# Side-chain changes in a minibinder designed against a phage protein

## The starting design

The starting design was a 94-residue minibinder with three helices, modelled against a phage protein. All structures here were computed, so every effect on binding is a prediction rather than a measurement.

Target sequence: MNQYEQLLEIMKKMGSKTNPEELQLAEAVSSTEIQVGGNKLDTDDYKINENIKDLKAGDLVLVYKIRDDLYIIICKVV

Starting binder: SLIKEIFELFDKYYEEQLKNFKKFYKKHPEQFKKKSDKELENIVFNVFLIKLEIELEEYAEERGEPPSKEQIEIAKKIAESRAEKYGLPVFKLQ

A model of the two together, with the target as the first chain:
């Protein structure tokens, strides 16, 4: 399978994944931890947008759930 | 061609994701009121590129090897073409 055929397969796999709870608002509880629903996530559980310099307790952030074990912290809101 | 199909699929799934994010933004207008429409669209585009990057990594892991340099370059070229089409800068994660 050539590289274009592989990429097409990857694109189809990406497009078939859905998570109805993929977007959420979350609150930072410290500089390294956020609360998403009933779950407290630390740096092992997420990647963070480099433009977010510091998280502080009380910050509200937009998060995207990529997988059951990985979130993206996208931006501060408000 | 395969590249044309890839672009069509990219645009299809990106536009679907854009619709979903816009619904979320409308449900939380006070939280997003300070962000321009372009900033909000840029968020969607870059999340979509991150999803693609993760899928490339997973595909490679399933085969026990890193993504080839050629595949990375093709994906990068597609991302740059779509960024130009939509007038959007790319951001990076830490």
């Amino acid at each position: 399978m050539n590289q274009y055929e592989q990429l097409l397969e990857i694109m189809k796999k990406m497009g078939s994944k859905t998570n109805p709870e993929e977007l959420q608002l979350a609150e930072a509880v410290s500089s390294t931890e956020i609360q998403v629903g009933g779950n407290k996530l630390d740096t092992d559980d997420y990647k963070i947008n480099e433009n977010i310099k510091d998280l502080k307790a009380g910050d509200l952030v937009l998060v995207y759930k990529i997988r059951d074990d990985l979130y993206i912290i996208i931006c501060k809101v408000v | 061609s395969l590249i044309k199909e890839i672009f069509e699929l990219f645009d299809k799934y990106y536009e679907e994701q854009l619709k979903n994010f816009k619904k979320f933004y409308k449900k939380h207008p006070e939280q997003f009121k300070k962000k321009s429409d372009k900033e909000l669209e840029n968020i969607v585009f870059n999340v979509f590129l991150i999803k693609l990057e993760i899928e490339l990594e997973e595909y490679a892991e399933e085969r026990g090897e890193p993504p080839s340099k050629e595949q990375i370059e093709i994906a990068k070229k597609i991302a740059e073409s779509r960024a130009e089409k939509y007038g959007l800068p790319v951001f990076k994660l830490q």

Binder helices 1 and 3 lay against the target's N-terminal helix, while helix 2 ran from that helix across the target's strands. The loop after helix 1 met the target's C-terminus, and the binder's tail formed backbone hydrogen bonds with target I48 and E50.

Each mutant was compared with the parent sequence, the best design up to that point. Residues belong to the binder unless marked as the target's.

## F21V, Q71Y and Q94Y

F21 had rested on target L23 and Y64, Q71 had hydrogen-bonded to target Q6, and Q94 to the backbone of target I48 and E50. Predicted affinity worsened greatly, and the mutant was discarded. Y71 kept its bond, but V21 lost target Y64 and Y94 lost the bond to target E50. Either loss may have contributed.

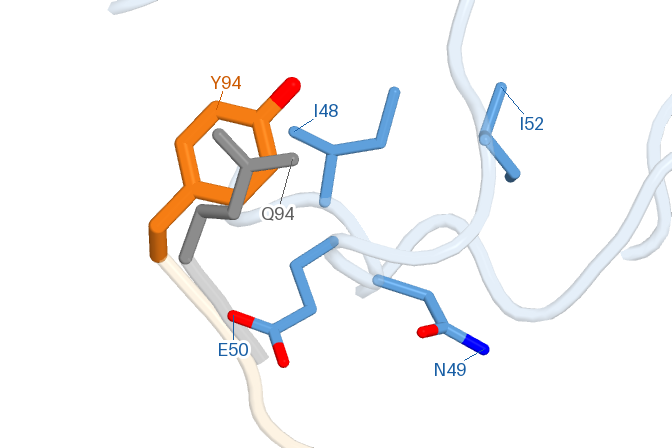
Q94Y beside target I48, N49 and E50, with the old side chain gray, the new one orange and target residues blue. Throughout, dashed lines are the polar contacts of just the one model drawn; the discussion ignores those that don't recur across predictions.

## Q31N

Loop residue Q31 had touched target L25 and V77 and paired with target V78 through the backbone. The predicted effect on binding was favorable, and the mutant became the parent sequence. N31 kept these contacts and added a hydrogen bond to the backbone of target V78, which the shorter amide was probably better placed to reach.

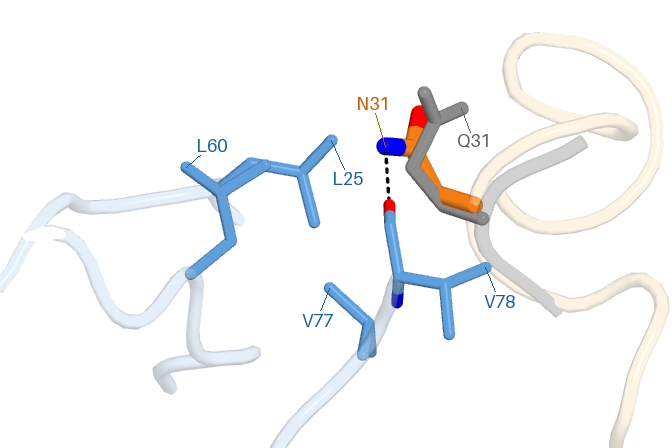
Q31N with target L25, V77 and V78.

## F24R

F24, in helix 1, had covered target L23, Q24, L25 and L62. Compared with the parent sequence, F24R gave looser predicted binding and was rejected. Arginine hydrogen-bonded to the backbone of target P20 and L23, apparently a poor substitute for the ring's nonpolar packing.

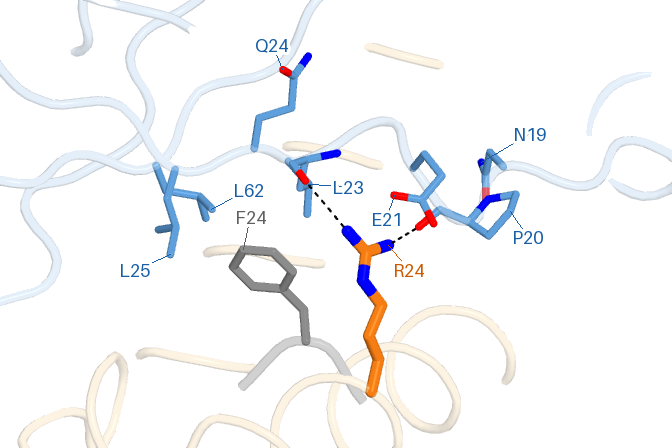
F24R with target P20, L23, L25 and L62.

## K92Y

In the tail, K92 had paired with target E50 through the backbone. Predicted affinity was maintained, and the parent sequence stayed. Y92 only grazed target E50, suggesting that this pairing was dispensable.

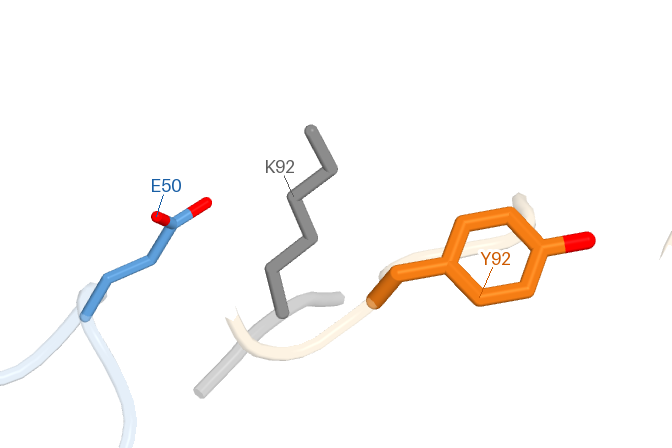
K92Y with target E50.

## I74L

I74, in helix 3, had contacted target Q3 and Y4. The predicted effect was essentially null, and I74 was retained. Leucine also reached target L7, but S68 lost its hydrogen bond to target Q3, perhaps offsetting the gain.

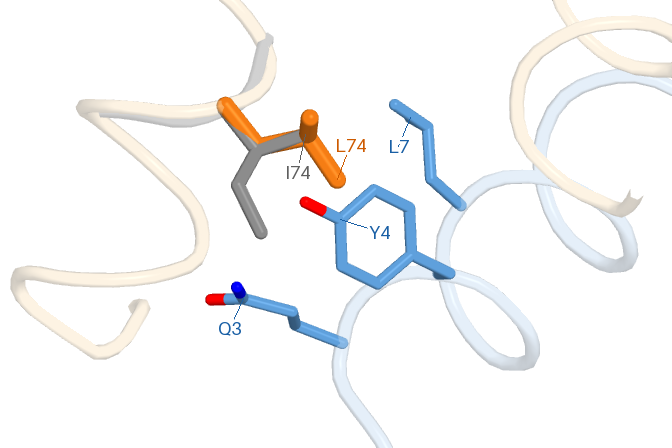
I74L with target Q3, Y4 and L7.

## S68K, F91M and L93I

S68 had hydrogen-bonded to target Q3, F91 had brushed target N51, and L93 had rested on target K47. Together the changes gave equivalent predicted binding and were not kept. K68 scarcely met target Q3, and M91 and I93 made no lasting contact, so the original interactions probably contributed little.

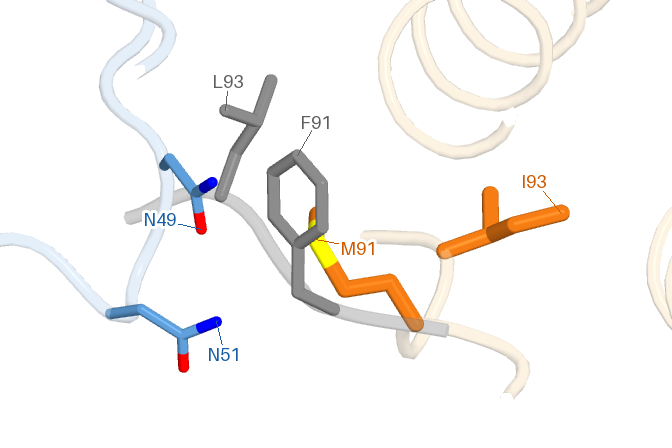
L93I and F91M near target N49 and N51, with the old binder laid onto the new pose.

## Y13F, N31E and V47S

Y13 had touched target G15, N31 had bonded to target V78, and V47, in helix 2, had contacted target Y64 and I74. Predicted affinity worsened, and the mutant was dropped. F13 added target M11, but E31 lost the extra bond to target V78 and S47 lost target Y64. Serine plausibly suited this hydrophobic surface poorly, though its effect was not isolated.

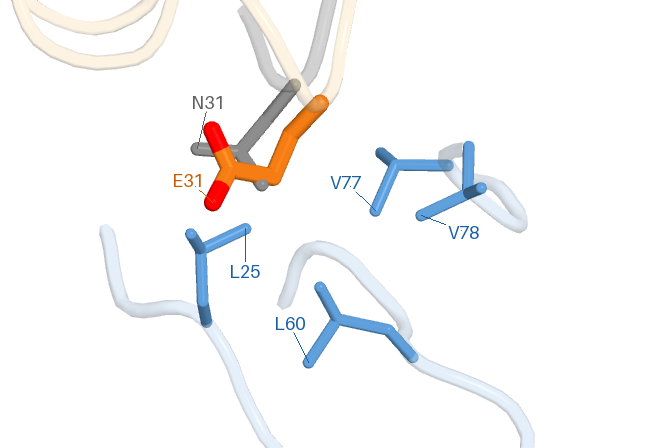
N31E with target L25, V77 and V78.

## I78M

I78, in helix 3, had lain against target L7. The computed effect on binding was negligible, and I78 stayed. Methionine only skimmed target L7 and M11, so close packing here seemed unnecessary.

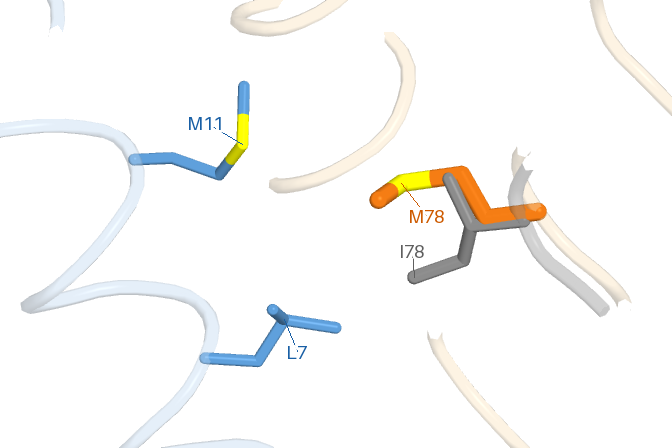
I78M with target L7 and M11.

## N20T

N20, in helix 1, had made glancing contact with target T18 and L23. The mutant was predicted to bind about as well as the parent sequence, which was retained. Threonine merely brushed target L23, consistent with a peripheral position.

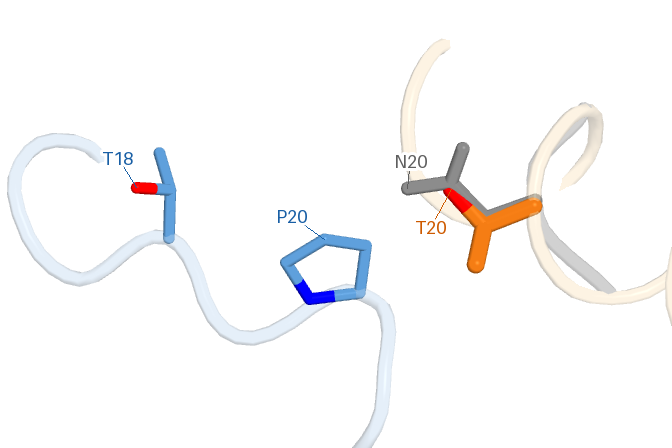
N20T near target T18 and P20.

## F24M, E30R and Y59H

F24 had covered the patch around target L23 and L25, and E30 had grazed target V78. Y59, in helix 2, had contacted target Q6 and I10 and hydrogen-bonded to target E9. Predicted affinity fell sharply, and the mutant was discarded. M24 touched only target P20, R30 had no stable partner, and H59 lost target E9. As with F24R, F21 lost target Y64, hinting that the ring at 24 supported neighboring contacts.

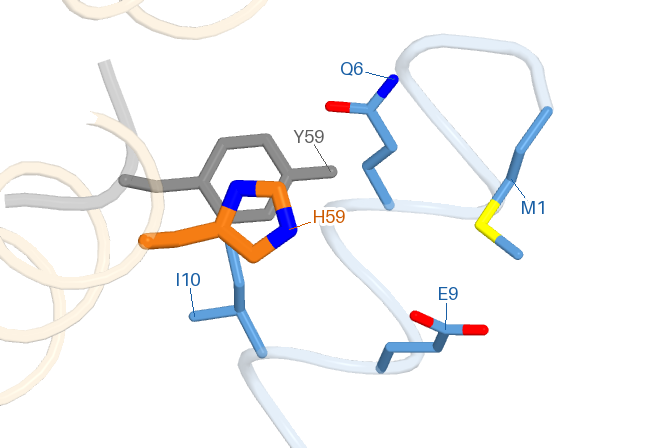
Y59H with target Q6, E9 and I10.

## V47I and K51R

In helix 2, V47 had contacted target Y64 and I74, while K51 had touched target M14 and I66 and hydrogen-bonded to target Y64. The predicted effect was neutral, and the parent sequence stood. I47 kept the same partners. R51 bonded instead to the backbone of target M14 and K17, while E58 lost its salt bridge to target R67, possibly cancelling any benefit.

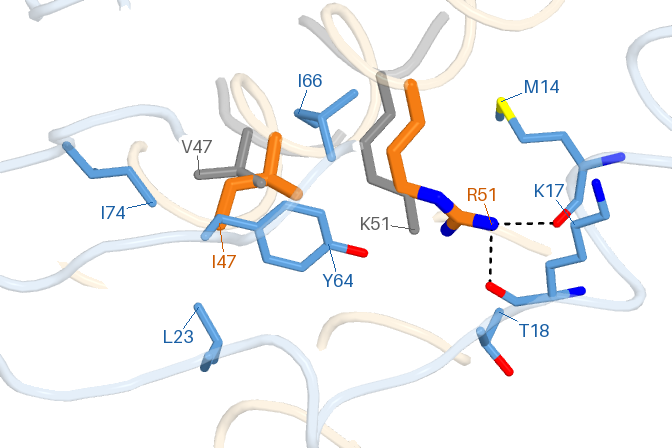
K51R and V47I with target M14, K17, Y64 and I74.

## Y13L, V47I and L56I

Y13 had touched target G15, V47 target Y64 and I74, and L56, in helix 2, target I10. Binding was predicted to be tighter, and this mutant became the parent sequence. L13 shifted to target M11, I56 shifted to target L7, and I47 kept its partners. Q17 gained a hydrogen bond to the backbone of target G15, although F24 lost target L23, Q24 and L25. A better fit along the target helix may explain the gain, which could not be credited to any single change.

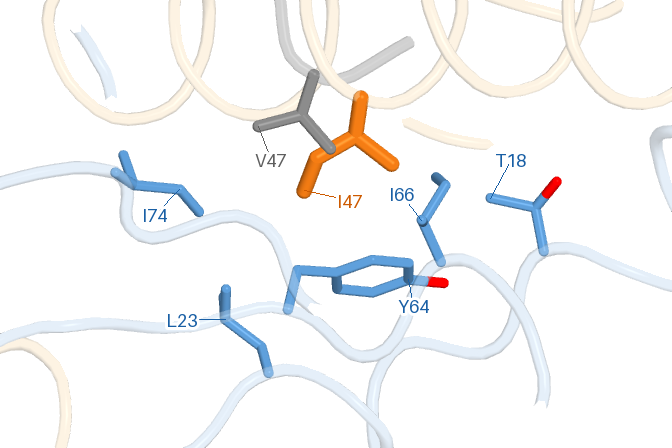
V47I with target L23, Y64 and I74.

## E70P

E70, in helix 3, had touched and hydrogen-bonded to target Y4. Predicted affinity held steady, and the change was not adopted. Proline contacted target Q3 instead, so the bond appeared expendable.

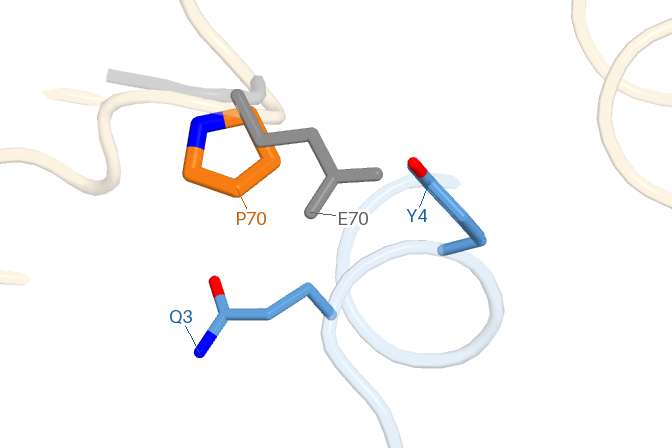
E70P with target Q3 and Y4.

## K35F and K51R

Loop residue K35 had only brushed target C75 and K76. K51 had contacted target M14, K17 and I66, bonding to the backbone of the latter two. The predicted effect was favorable, and the mutant became the parent sequence. F35 settled against target C75, while R51 kept lysine's contacts and added a hydrogen bond to target T18. Either could have helped, although K51R had brought no predicted gain alongside V47I earlier.

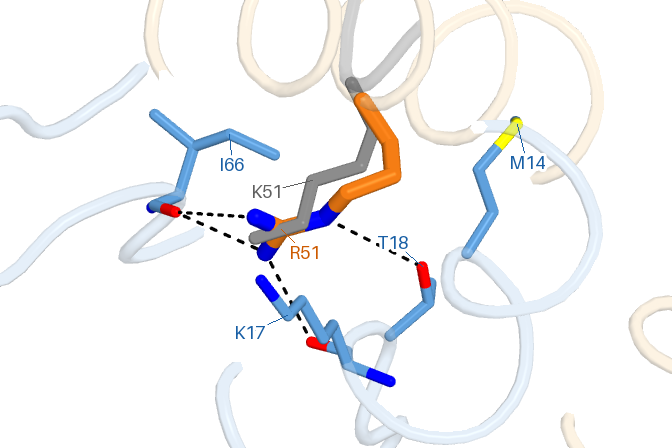
K51R with target M14, K17, T18 and I66.

## E55D

E55, in helix 2, had formed a salt bridge with target K17. The mutant gave equivalent predicted binding and was not kept. Aspartate preserved the bridge, suggesting that either acid sufficed. R51 lost its bond to target T18 at no evident cost.

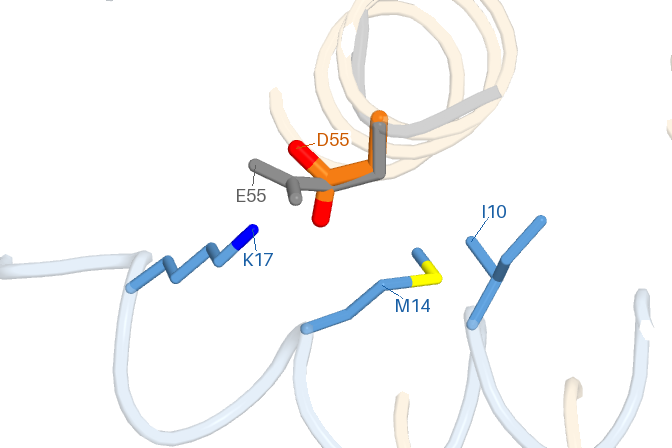
E55D with target M14 and K17.

## I6Y, K34M and L52D

I6, in helix 1, had nestled among target Y4, L7, L8 and M11. K34 had bonded to the backbone of target V78, and L52, in helix 2, had rested on target M14. Predicted affinity worsened greatly, and the mutant was rejected. Y6 lost target Y4, M34 traded its bond for contact with target V77, and D52 only grazed target L7 and M11. A charge beside this hydrophobic face was a likely, though unproven, cause.

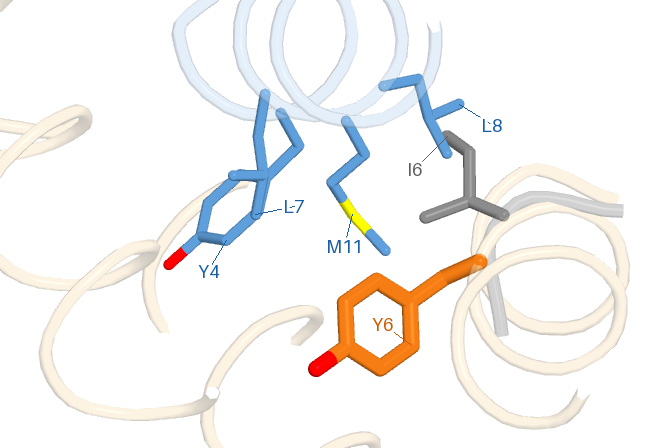
I6Y with target Y4, L7, L8 and M11.

## F21Q, I47V and Q94F

F21 had contacted target T18, P20, L23 and Y64, and I47 target L23 and Y64. Q94 had paired with the backbone of target I48. The predicted effect was strongly unfavorable, and the parent sequence remained. Q21 bonded to the backbone of target P20 but lost target T18 and Y64, V47 lost target L23, and F94 lost the pairing. Reduced hydrophobic packing was a plausible cause, but both mutants that replaced F21 also replaced Q94, leaving their roles unresolved.

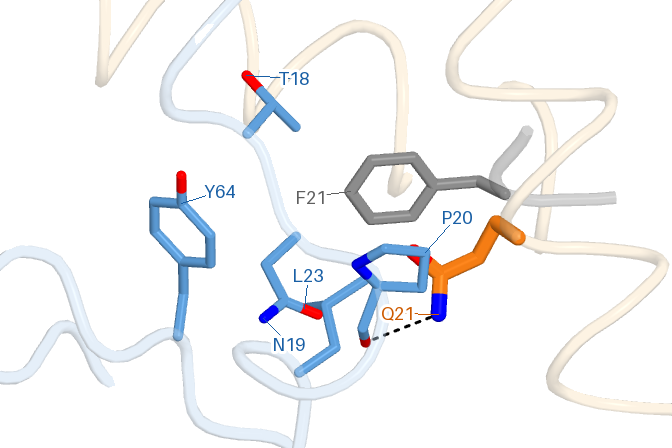
F21Q with target T18, P20, L23 and Y64.

## The final design

The best design carried Y13L, Q31N, K35F, V47I, K51R and L56I. It was predicted to bind far better than the start, with a confidently modelled interface.

Final binder: SLIKEIFELFDKLYEEQLKNFKKFYKKHPENFKKFSDKELENIVFNIFLIRLEIEIEEYAEERGEPPSKEQIEIAKKIAESRAEKYGLPVFKLQ

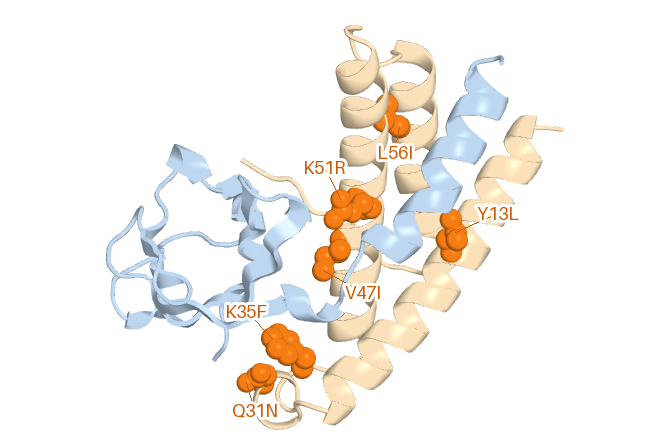
The final complex, with the target pale blue, the binder pale orange and side chains that differ from the start as orange spheres.

## What the target favors

The predictions favored nonpolar side chains on two target surfaces. Aliphatic residues at binder positions 6, 13, 52 and 56 covered the helical face formed by target Y4, L7, L8, M11 and M14. F21, F24 and I47 covered the region around target L23 and Y64, with F35 against target C75.

Polar groups suited the margins: asparagine at 31 near the target's C-terminus, arginine or lysine at 51 to reach the target backbone, and an acid at 55 opposite target K17. Positions 20, 68, 70, 74, 78 and 91–93 tolerated the substitutions tried.

Only Q31N and F24R shifted predicted binding as single changes, so other preferences were less certain. On balance, the predictions argued against removing the rings at 21 and 24, placing polar or charged residues at 47 or 52, and introducing aromatics at 6 or 94.